# Predicted affinity maturation of an antibody Fv against a NIPSNAP domain-containing protein

The target is a NIPSNAP domain-containing protein from Actinomycetes.

Target sequence: MFYEIRRYRTWPGMRDEWVEYMEGTVIPYMTGHGMAVVASLIDAEDPDGYLTMRRFASEAQHERVYAAVYETDRWKNEIYPMVEKLLDLDAVTVTRAAPTPHSPQP

Starting antibody Fv, heavy chain (HC) and light chain (LC), each numbered sequentially from its first residue: VH: QVQLQQSGPEVVKPGASVKMSCKASGYTDDPSIDHWVRQKPGQGLDWIGYIIPGNDLTDYDEKFKGKATLTSDTSTSTAYMELSSLRSEDTAVYYCARELLTDNPDVLNMYWGQGTLVTVSS VL: DIVMTQSPDSLAVSLGERVTMNCKSSQSLQSRSSKKNFLAWYQQKPGQSPKLLIYWASTRDSGVPDRFSGSGSGTDFTLTISSVQAEDVAVYYCQQFLDDFTFGGGTKLEIK

Predicted complex (target, then binder):
Amino acid sequence: MFYEIRRYRTWPGMRDEWVEYMEGTVIPYMTGHGMAVVASLIDAEDPDGYLTMRRFASEAQHERVYAAVYETDRWKNEIYPMVEKLLDLDAVTVTRAAPTPHSPQP
Amino acid sequence: QVQLQQSGPEVVKPGASVKMSCKASGYTDDPSIDHWVRQKPGQGLDWIGYIIPGNDLTDYDEKFKGKATLTSDTSTSTAYMELSSLRSEDTAVYYCARELLTDNPDVLNMYWGQGTLVTVSS
Amino acid sequence: DIVMTQSPDSLAVSLGERVTMNCKSSQSLQSRSSKKNFLAWYQQKPGQSPKLLIYWASTRDSGVPDRFSGSGSGTDFTLTISSVQAEDVAVYYCQQFLDDFTFGGGTKLEIK
Repeated sequence: MFYEIRRYRTWPGMRDEWVEYMEGTVIPYMTGHGMAVVASLIDAEDPDGYLTMRRFASEAQHERVYAAVYETDRWKNEIYPMVEKLLDLDAVTVTRAAPTPHSPQP
Repeated sequence: QVQLQQSGPEVVKPGASVKMSCKASGYTDDPSIDHWVRQKPGQGLDWIGYIIPGNDLTDYDEKFKGKATLTSDTSTSTAYMELSSLRSEDTAVYYCARELLTDNPDVLNMYWGQGTLVTVSS
Repeated sequence: DIVMTQSPDSLAVSLGERVTMNCKSSQSLQSRSSKKNFLAWYQQKPGQSPKLLIYWASTRDSGVPDRFSGSGSGTDFTLTISSVQAEDVAVYYCQQFLDDFTFGGGTKLEIK
């Protein structure tokens, strides 16, 4: 089991719209394809900062879920254009993490 | 190593429902996707849908929405499919197939049950 | 939404001949990140469950004879049997597993 901690930056002034789109469209789409999205957070100090966290049970599950989410016509033609409009995609960072033995399950 | 044992054949009348099972042995703690597939006599393979055990996420091919219901019982390593409002054209062999999602993404771990024959006749 | 199209519908060949059958998908099966093609080939003999032969377009499953090979990428895929044996009489299905779990219509192999 491992996690991906994803930090995004929105274009200036776009964070409220991004959160609405992320929570109303992107997260339901991702969870509908088997992704465990376990956090949706805004950065308390950076007004353009957003964080999300995903949980994966295995590498094969991660690959299967990523194919199911990102390789569809809906992602390519509907969702990604909106993501590109709202996020600075050059500012995305991804940290892979393993849980500690007694980590609370987020 | 994983073996899937499906429930025995069913003979039913039009309008009935059936619930069939697919029990895994040699099970590991790896996550899985459990698929169901129909094969009418002399025809090809039709994907019905899948269920992800534990979180019960399901997805169905459009023509099986409202017809098939997928459930699972992780305590017994058993997947279930219920078919409702059966008609003669639903006569087919129904397979379960388990995709194990291990930490080695380069190996496809796919296991098939023996199939359950459902015959719908008056 | 991915439609899988196989050709030909059937083949009749002599023992020892080379056989090629084709599979096309309505959209690319290649993952952009892993470059893997989410395409499998199955063999089904009468009265039996489907048997996995090839996955990731070209990787033979354990115990599958060397005469079976898969090739292709993106939308166009080929299964080749280099020297057909009597036990190879079956229907062969391609299957995508990128999004759902959908099959081609099958290619029936017979010995003439």

Every structure here is a computed model, and every reported effect rests on how a structure predictor judged the interface, not on a laboratory measurement.

## LC L98R

Computed scoring of LC L98R against the target placed it far below the template, which stayed as it was. L98 sits in CDR-L3, where it packed against target E71. No reliable placement emerged for R98, so its new contacts are unknown. Arginine's charge is opposite to that of E71, so attraction alone was evidently not enough; the loss of a compact, nonpolar side chain may have mattered more.

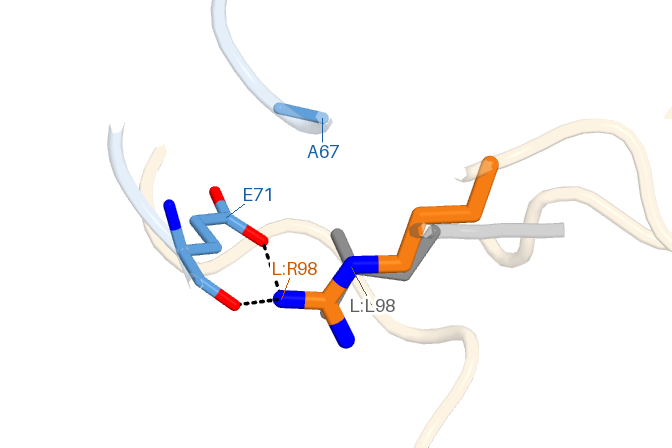
LC L98R beside target A67 and E71, with the old side chain in gray, the new one in orange and the target's residues in blue. Only one of the repeated predictions is pictured each time, with dashes for its possible hydrogen bonds; the discussion ignores those that don't recur across predictions.

## HC L57Y + HC E99N + HC T102R

Predicted affinity class for HC L57Y + HC E99N + HC T102R: severely compromised. The template was kept. In CDR-H2, L57 had packed on target G32. In CDR-H3, E99 had packed on and formed a salt bridge with target R64, while T102 had made backbone hydrogen bonds to S58 and A60. The variant's pose was too uncertain to show what replaced them. Asparagine cannot supply glutamate's negative charge, a likely contributor, but the three mutations cannot be separated.

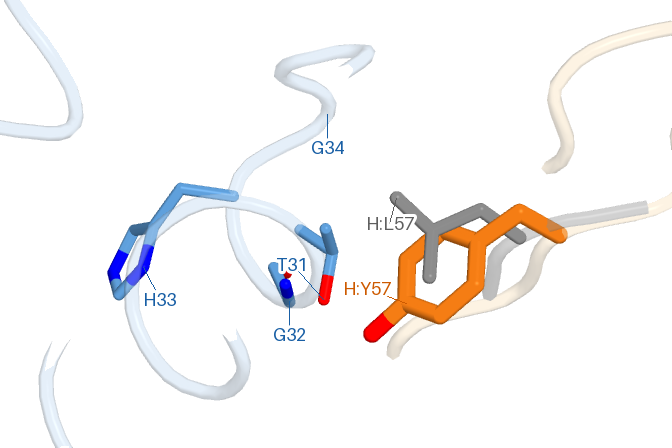
HC L57Y, laid onto the earlier design's pose, near target T31, G32, H33 and G34.

## LC R32S

LC R32S, set against the target, was predicted to be a large regression from the template, and it was not carried forward. R32, in CDR-L1, had paired its positive charge with target E71 and also made a backbone hydrogen bond there, although it sat close to the like-charged K76. The model of S32 was not dependable enough to read contacts from. Serine is short and neutral, so the probable cost was the salt bridge.

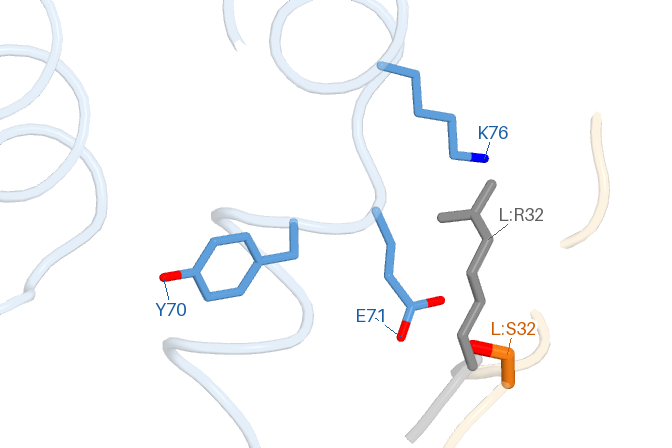
LC R32S near target Y70, E71 and K76.

## HC E99Q

HC E99Q was predicted to render the binder far less potent than the template at binding the target, so E99 was retained. This CDR-H3 residue had packed on target R64 and formed a salt bridge with it. The contacts of Q99 could not be assigned with confidence. Glutamine is close to glutamate in size but has no charge, which suggests that the negative charge itself was important opposite R64.

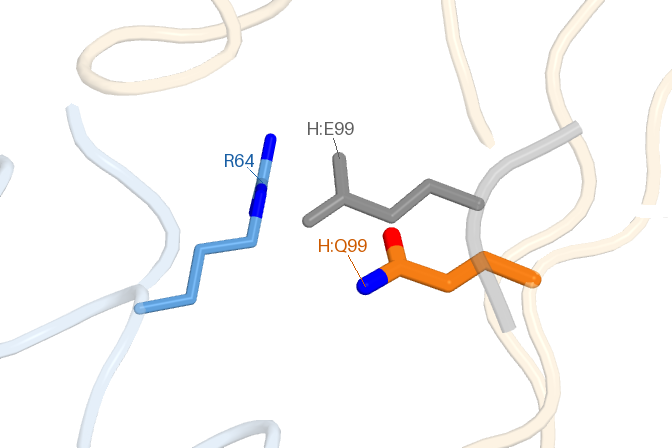
HC E99Q facing target R64.

## HC D103T + LC R32Q + LC D99T

HC D103T + LC R32Q + LC D99T against the target: strongly unfavorable, by prediction. None of the three was adopted. D103, in CDR-H3, had packed on target S58 and hydrogen-bonded to the backbone of E59. R32 had held its salt bridge with E71, and D99, in CDR-L3, had only brushed H33, R64 and A68. The new interface could not be resolved. Neutral glutamine could not keep the E71 salt bridge, a plausible part of the loss, though the shares of the other two are unknown.

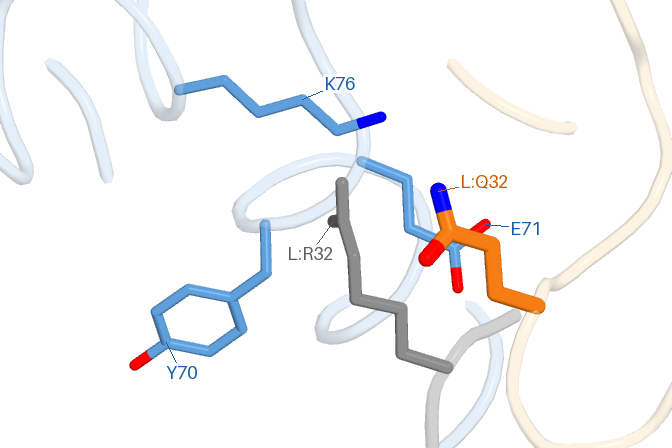
LC R32Q near target Y70, E71 and K76.

## HC P31K + LC S31N + LC R32V

HC P31K + LC S31N + LC R32V is worth a look, because it was predicted to impair binding to the target severely. The template therefore stood. P31, in CDR-H1, had packed on target A57; S31, in CDR-L1, had made only slight contact with E71; and its neighbor R32 had carried the salt bridge to E71. The model left the replacements' positions unsettled. Valine is uncharged, so losing that salt bridge probably contributed, but the variant does not isolate it.

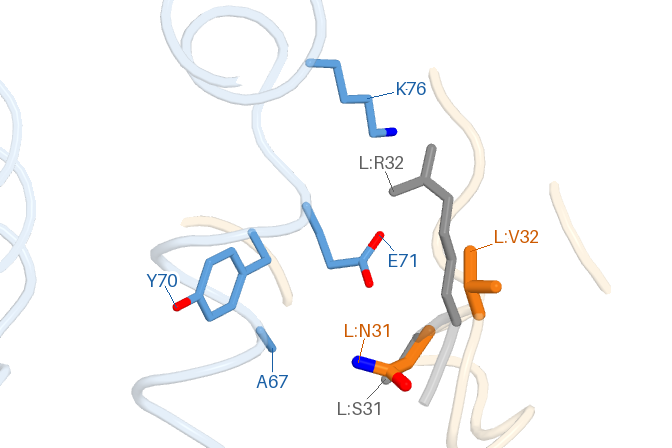
LC R32V and LC S31N, laid onto the earlier design's pose, near target A67, Y70, E71 and K76.

## LC R32G + LC F38L + LC D99V

Computed scoring of LC R32G + LC F38L + LC D99V against the target placed it far below the template, and all three mutations were dropped. In CDR-L1, R32 had bridged to target E71 and F38 had packed on E63 and A67. D99 had made light contact with H33, R64 and A68. No trustworthy pose was available for the variant. Glycine has no side chain to pair with E71, a likely factor; the effects of F38L and D99V remain entangled with it.

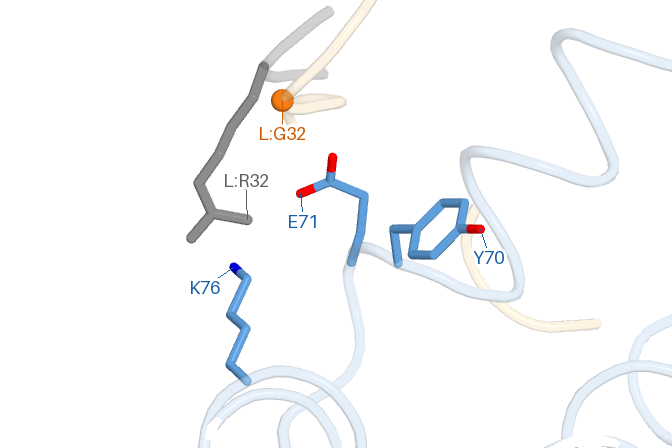
LC R32G near target Y70, E71 and K76.

## HC E99W + LC S34K + LC L98H

Predicted affinity class for HC E99W + LC S34K + LC L98H: severely compromised. The template remained in place. E99 had formed its salt bridge with target R64, S34 in CDR-L1 had hydrogen-bonded to E63, and L98 had packed on E71. The variant's contacts stayed unclear. Tryptophan is large but uncharged, so it could not replace the E99 salt bridge, which may explain part of the drop. The other two mutations cannot be judged separately.

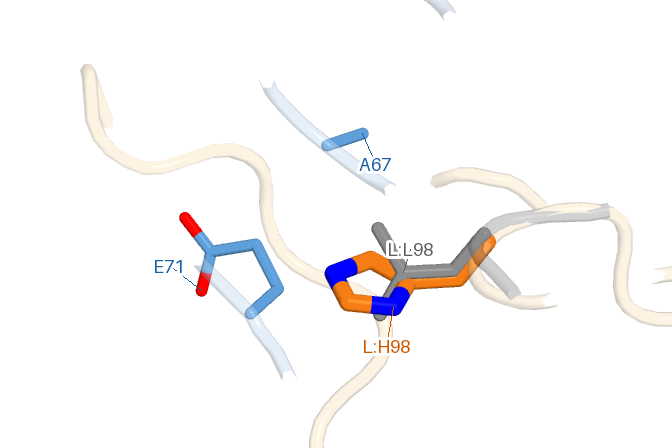
LC L98H, laid onto the earlier design's pose, near target A67 and E71.

## HC P105K

HC P105K, set against the target, was predicted to be a large regression from the template, so the proline was kept. P105 sits in CDR-H3 and had packed on target E59 and A60. The model did not settle where K105 would go. Lysine might have been expected to suit acidic E59, yet the prediction fell; exchanging a compact, nonpolar residue for a long, charged one is a possible cause.

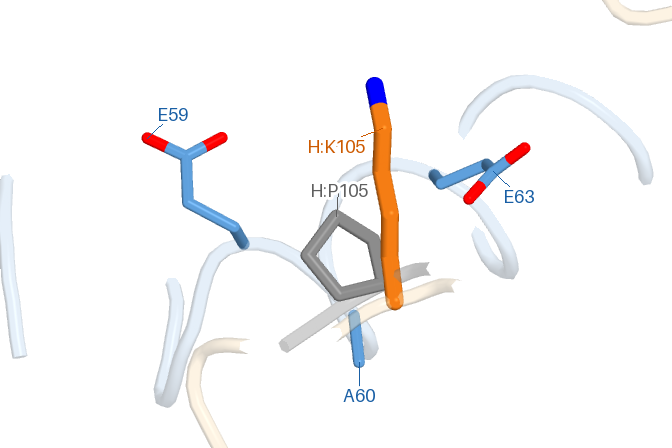
HC P105K near target E59, A60 and E63.

## LC D100E

LC D100E was predicted to render the binder far less potent than the template at binding the target, and D100 was restored. This CDR-L3 residue had no steady contact with the target, and the pose of E100 was unreliable. Both side chains are acidic, differing mainly in length. The contacts do not explain why so modest a change had so large a predicted effect.

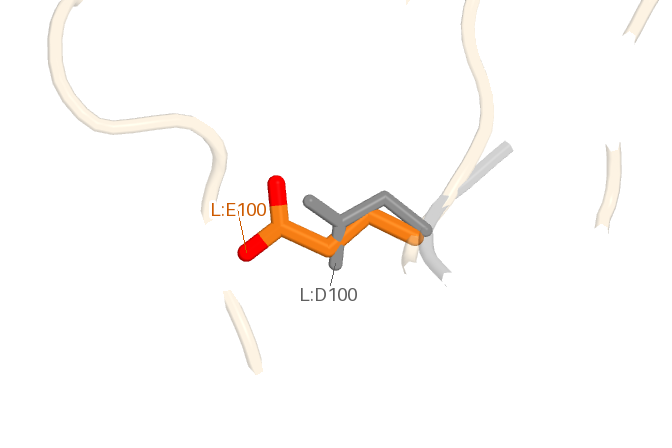
LC D100E, laid onto the earlier design's pose, with no target residue close enough to be drawn.

## LC F38W

LC F38W against the target: strongly favorable, by prediction. The variant became the new template. F38, in CDR-L1, had packed on target E63 and A67; W38 kept both contacts and added R64. Elsewhere, HC P31 gained packing on Q61, HC L101 on R64 and HC P105 on E63, while LC K36 lost its packing on E63. Tryptophan's larger aromatic surface probably accounts for the wider contact.

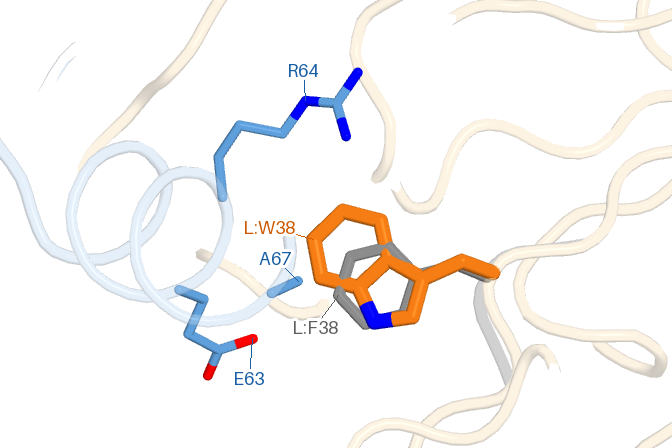
LC F38W near target E63, R64 and A67.

## LC W38Y

LC W38Y is worth a look, because it was predicted to impair binding to the target, plainly though not drastically. W38 therefore stayed in the template. W38 had packed on target E63, R64 and A67, whereas Y38 kept only A67. LC R32 gained packing on E71 but came close to like-charged K76, and HC L57 lost H33. Tyrosine is aromatic too, but smaller than tryptophan, which fits the reduced contact.

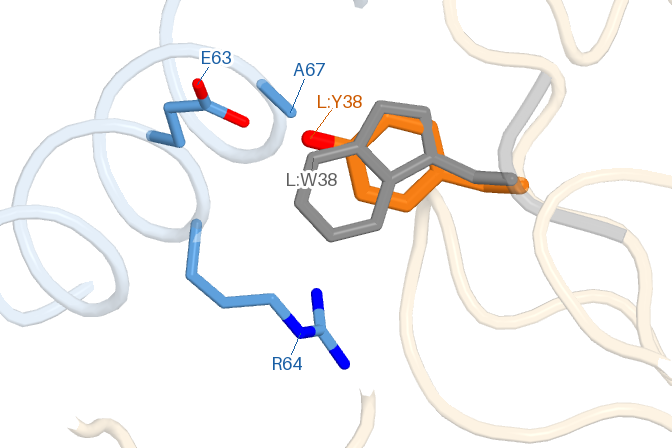
LC W38Y near target E63, R64 and A67.

## HC P31S + HC L101F + LC D99I

Computed scoring of HC P31S + HC L101F + LC D99I against the target placed it above the template, a plain gain, and all three mutations were carried forward. P31 had packed on target A57 and Q61; S31 only grazed them. F101 kept L101's packing on A60, Q61 and R64 but lost its backbone hydrogen bond to S58. D99 had merely skimmed T72, whereas I99 packed on both E71 and T72.

Elsewhere, LC R32 gained packing on E71 and LC S34 on E63, while HC L57 lost H33, HC E99 lost its packing on R64 and HC D103 lost S58. Isoleucine's nonpolar bulk may have helped at position 99, but the gain belongs to the set.

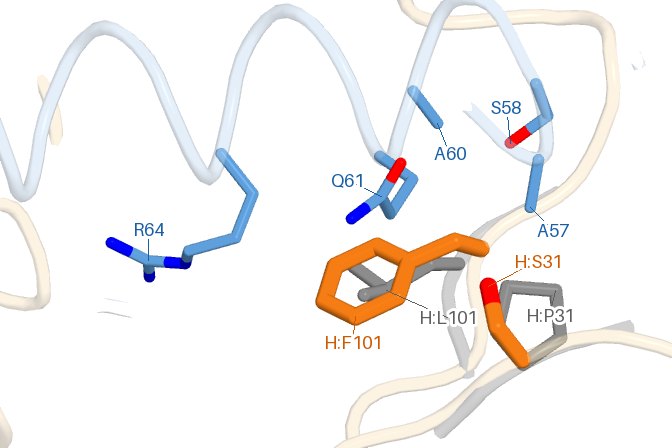
HC L101F and HC P31S near target A57, S58, A60, Q61 and R64.

## HC F101T + LC R32F + LC F97D

Predicted affinity class for HC F101T + LC R32F + LC F97D: severely compromised. The template was not altered. F101 had packed on target A60, Q61 and R64. R32 had combined its salt bridge with E71 and a side-chain hydrogen bond to the backbone of Y70. F97, in CDR-L3, had made a backbone hydrogen bond to R64. The variant's pose could not be trusted. Phenylalanine carries no charge for E71, a likely part of the loss, though three changes were mixed.

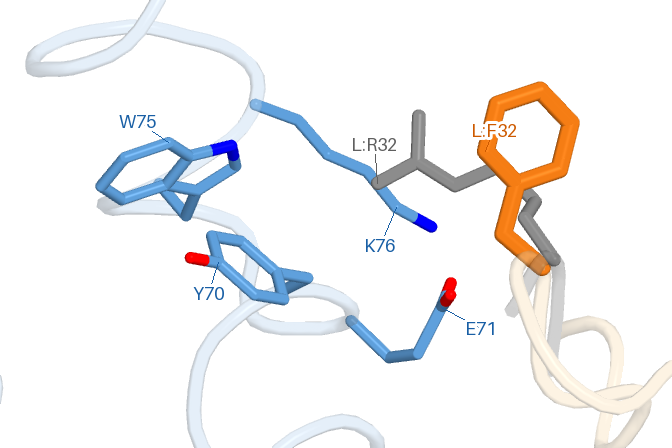
LC R32F, laid onto the earlier design's pose, near target Y70, E71, W75 and K76.

## LC L98Y

LC L98Y, set against the target, was predicted to be a large regression from the template, so L98 was preserved. In this template, L98 packed on target A67 and E71 and made a backbone hydrogen bond to R64. What Y98 would touch was left undetermined. Tyrosine is bulkier than leucine and carries a polar hydroxyl, so it may have been a poor fit for the same space.

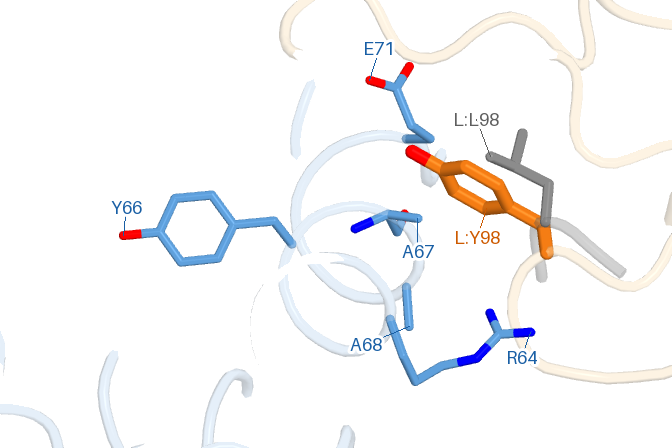
LC L98Y, laid onto the earlier design's pose, near target R64, Y66, A67, A68 and E71.

## HC F101V + HC P105R + LC Q27M

HC F101V + HC P105R + LC Q27M was predicted to render the binder far less potent than the template at binding the target, and none was accepted. F101 had packed on target A60, Q61 and R64, and P105 on E59, A60 and E63. Q27, in CDR-L1, had used its side chain to hydrogen-bond to the backbone of E71. The replacements had no dependable placement. Methionine cannot replace glutamine's amide hydrogen bonding, one plausible cost among three inseparable changes.

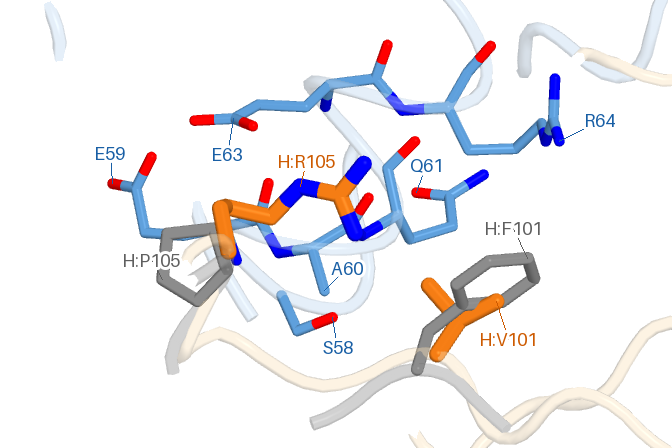
HC P105R and HC F101V, laid onto the earlier design's pose, near target S58, E59, A60, Q61, E63 and R64.

## The overall best design

The best design combined LC F38W with HC P31S, HC L101F and LC D99I, and was predicted to be far better than the start: VH: QVQLQQSGPEVVKPGASVKMSCKASGYTDDSSIDHWVRQKPGQGLDWIGYIIPGNDLTDYDEKFKGKATLTSDTSTSTAYMELSSLRSEDTAVYYCARELFTDNPDVLNMYWGQGTLVTVSS VL: DIVMTQSPDSLAVSLGERVTMNCKSSQSLQSRSSKKNWLAWYQQKPGQSPKLLIYWASTRDSGVPDRFSGSGSGTDFTLTISSVQAEDVAVYYCQQFLIDFTFGGGTKLEIK

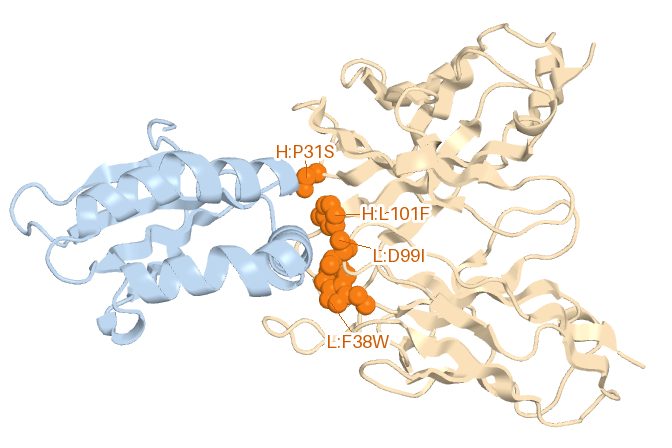
The whole final complex, with the target in pale blue, the binder in pale orange and the side chains that differ from the start as orange spheres.

## What this target wants from a binder

The predictions favored matching charge at two places. LC R32 faced target E71, and every neutral replacement tried there scored far worse, with R32S showing this alone. HC E99 faced target R64, and E99Q alone was just as telling. A positive side chain at the first and a negative one at the second are the safest choices.

Between these sites, the predictions favored broad aromatic packing. At LC 38, tryptophan covered E63, R64 and A67 and outscored both phenylalanine and tyrosine. LC 98 favored leucine; arginine and tyrosine each failed alone. HC 105 favored proline over lysine, despite the acidic residues nearby, and arginine also failed there, though in company.

Other lessons are less certain. Phenylalanine at HC 101 and isoleucine at LC 99 arrived together with HC P31S, so their separate values are unknown. LC D100 is best left alone, although its contacts do not show why. Above all, the predictions advise against neutralizing the charged pairs, or placing a charge where leucine or proline packs.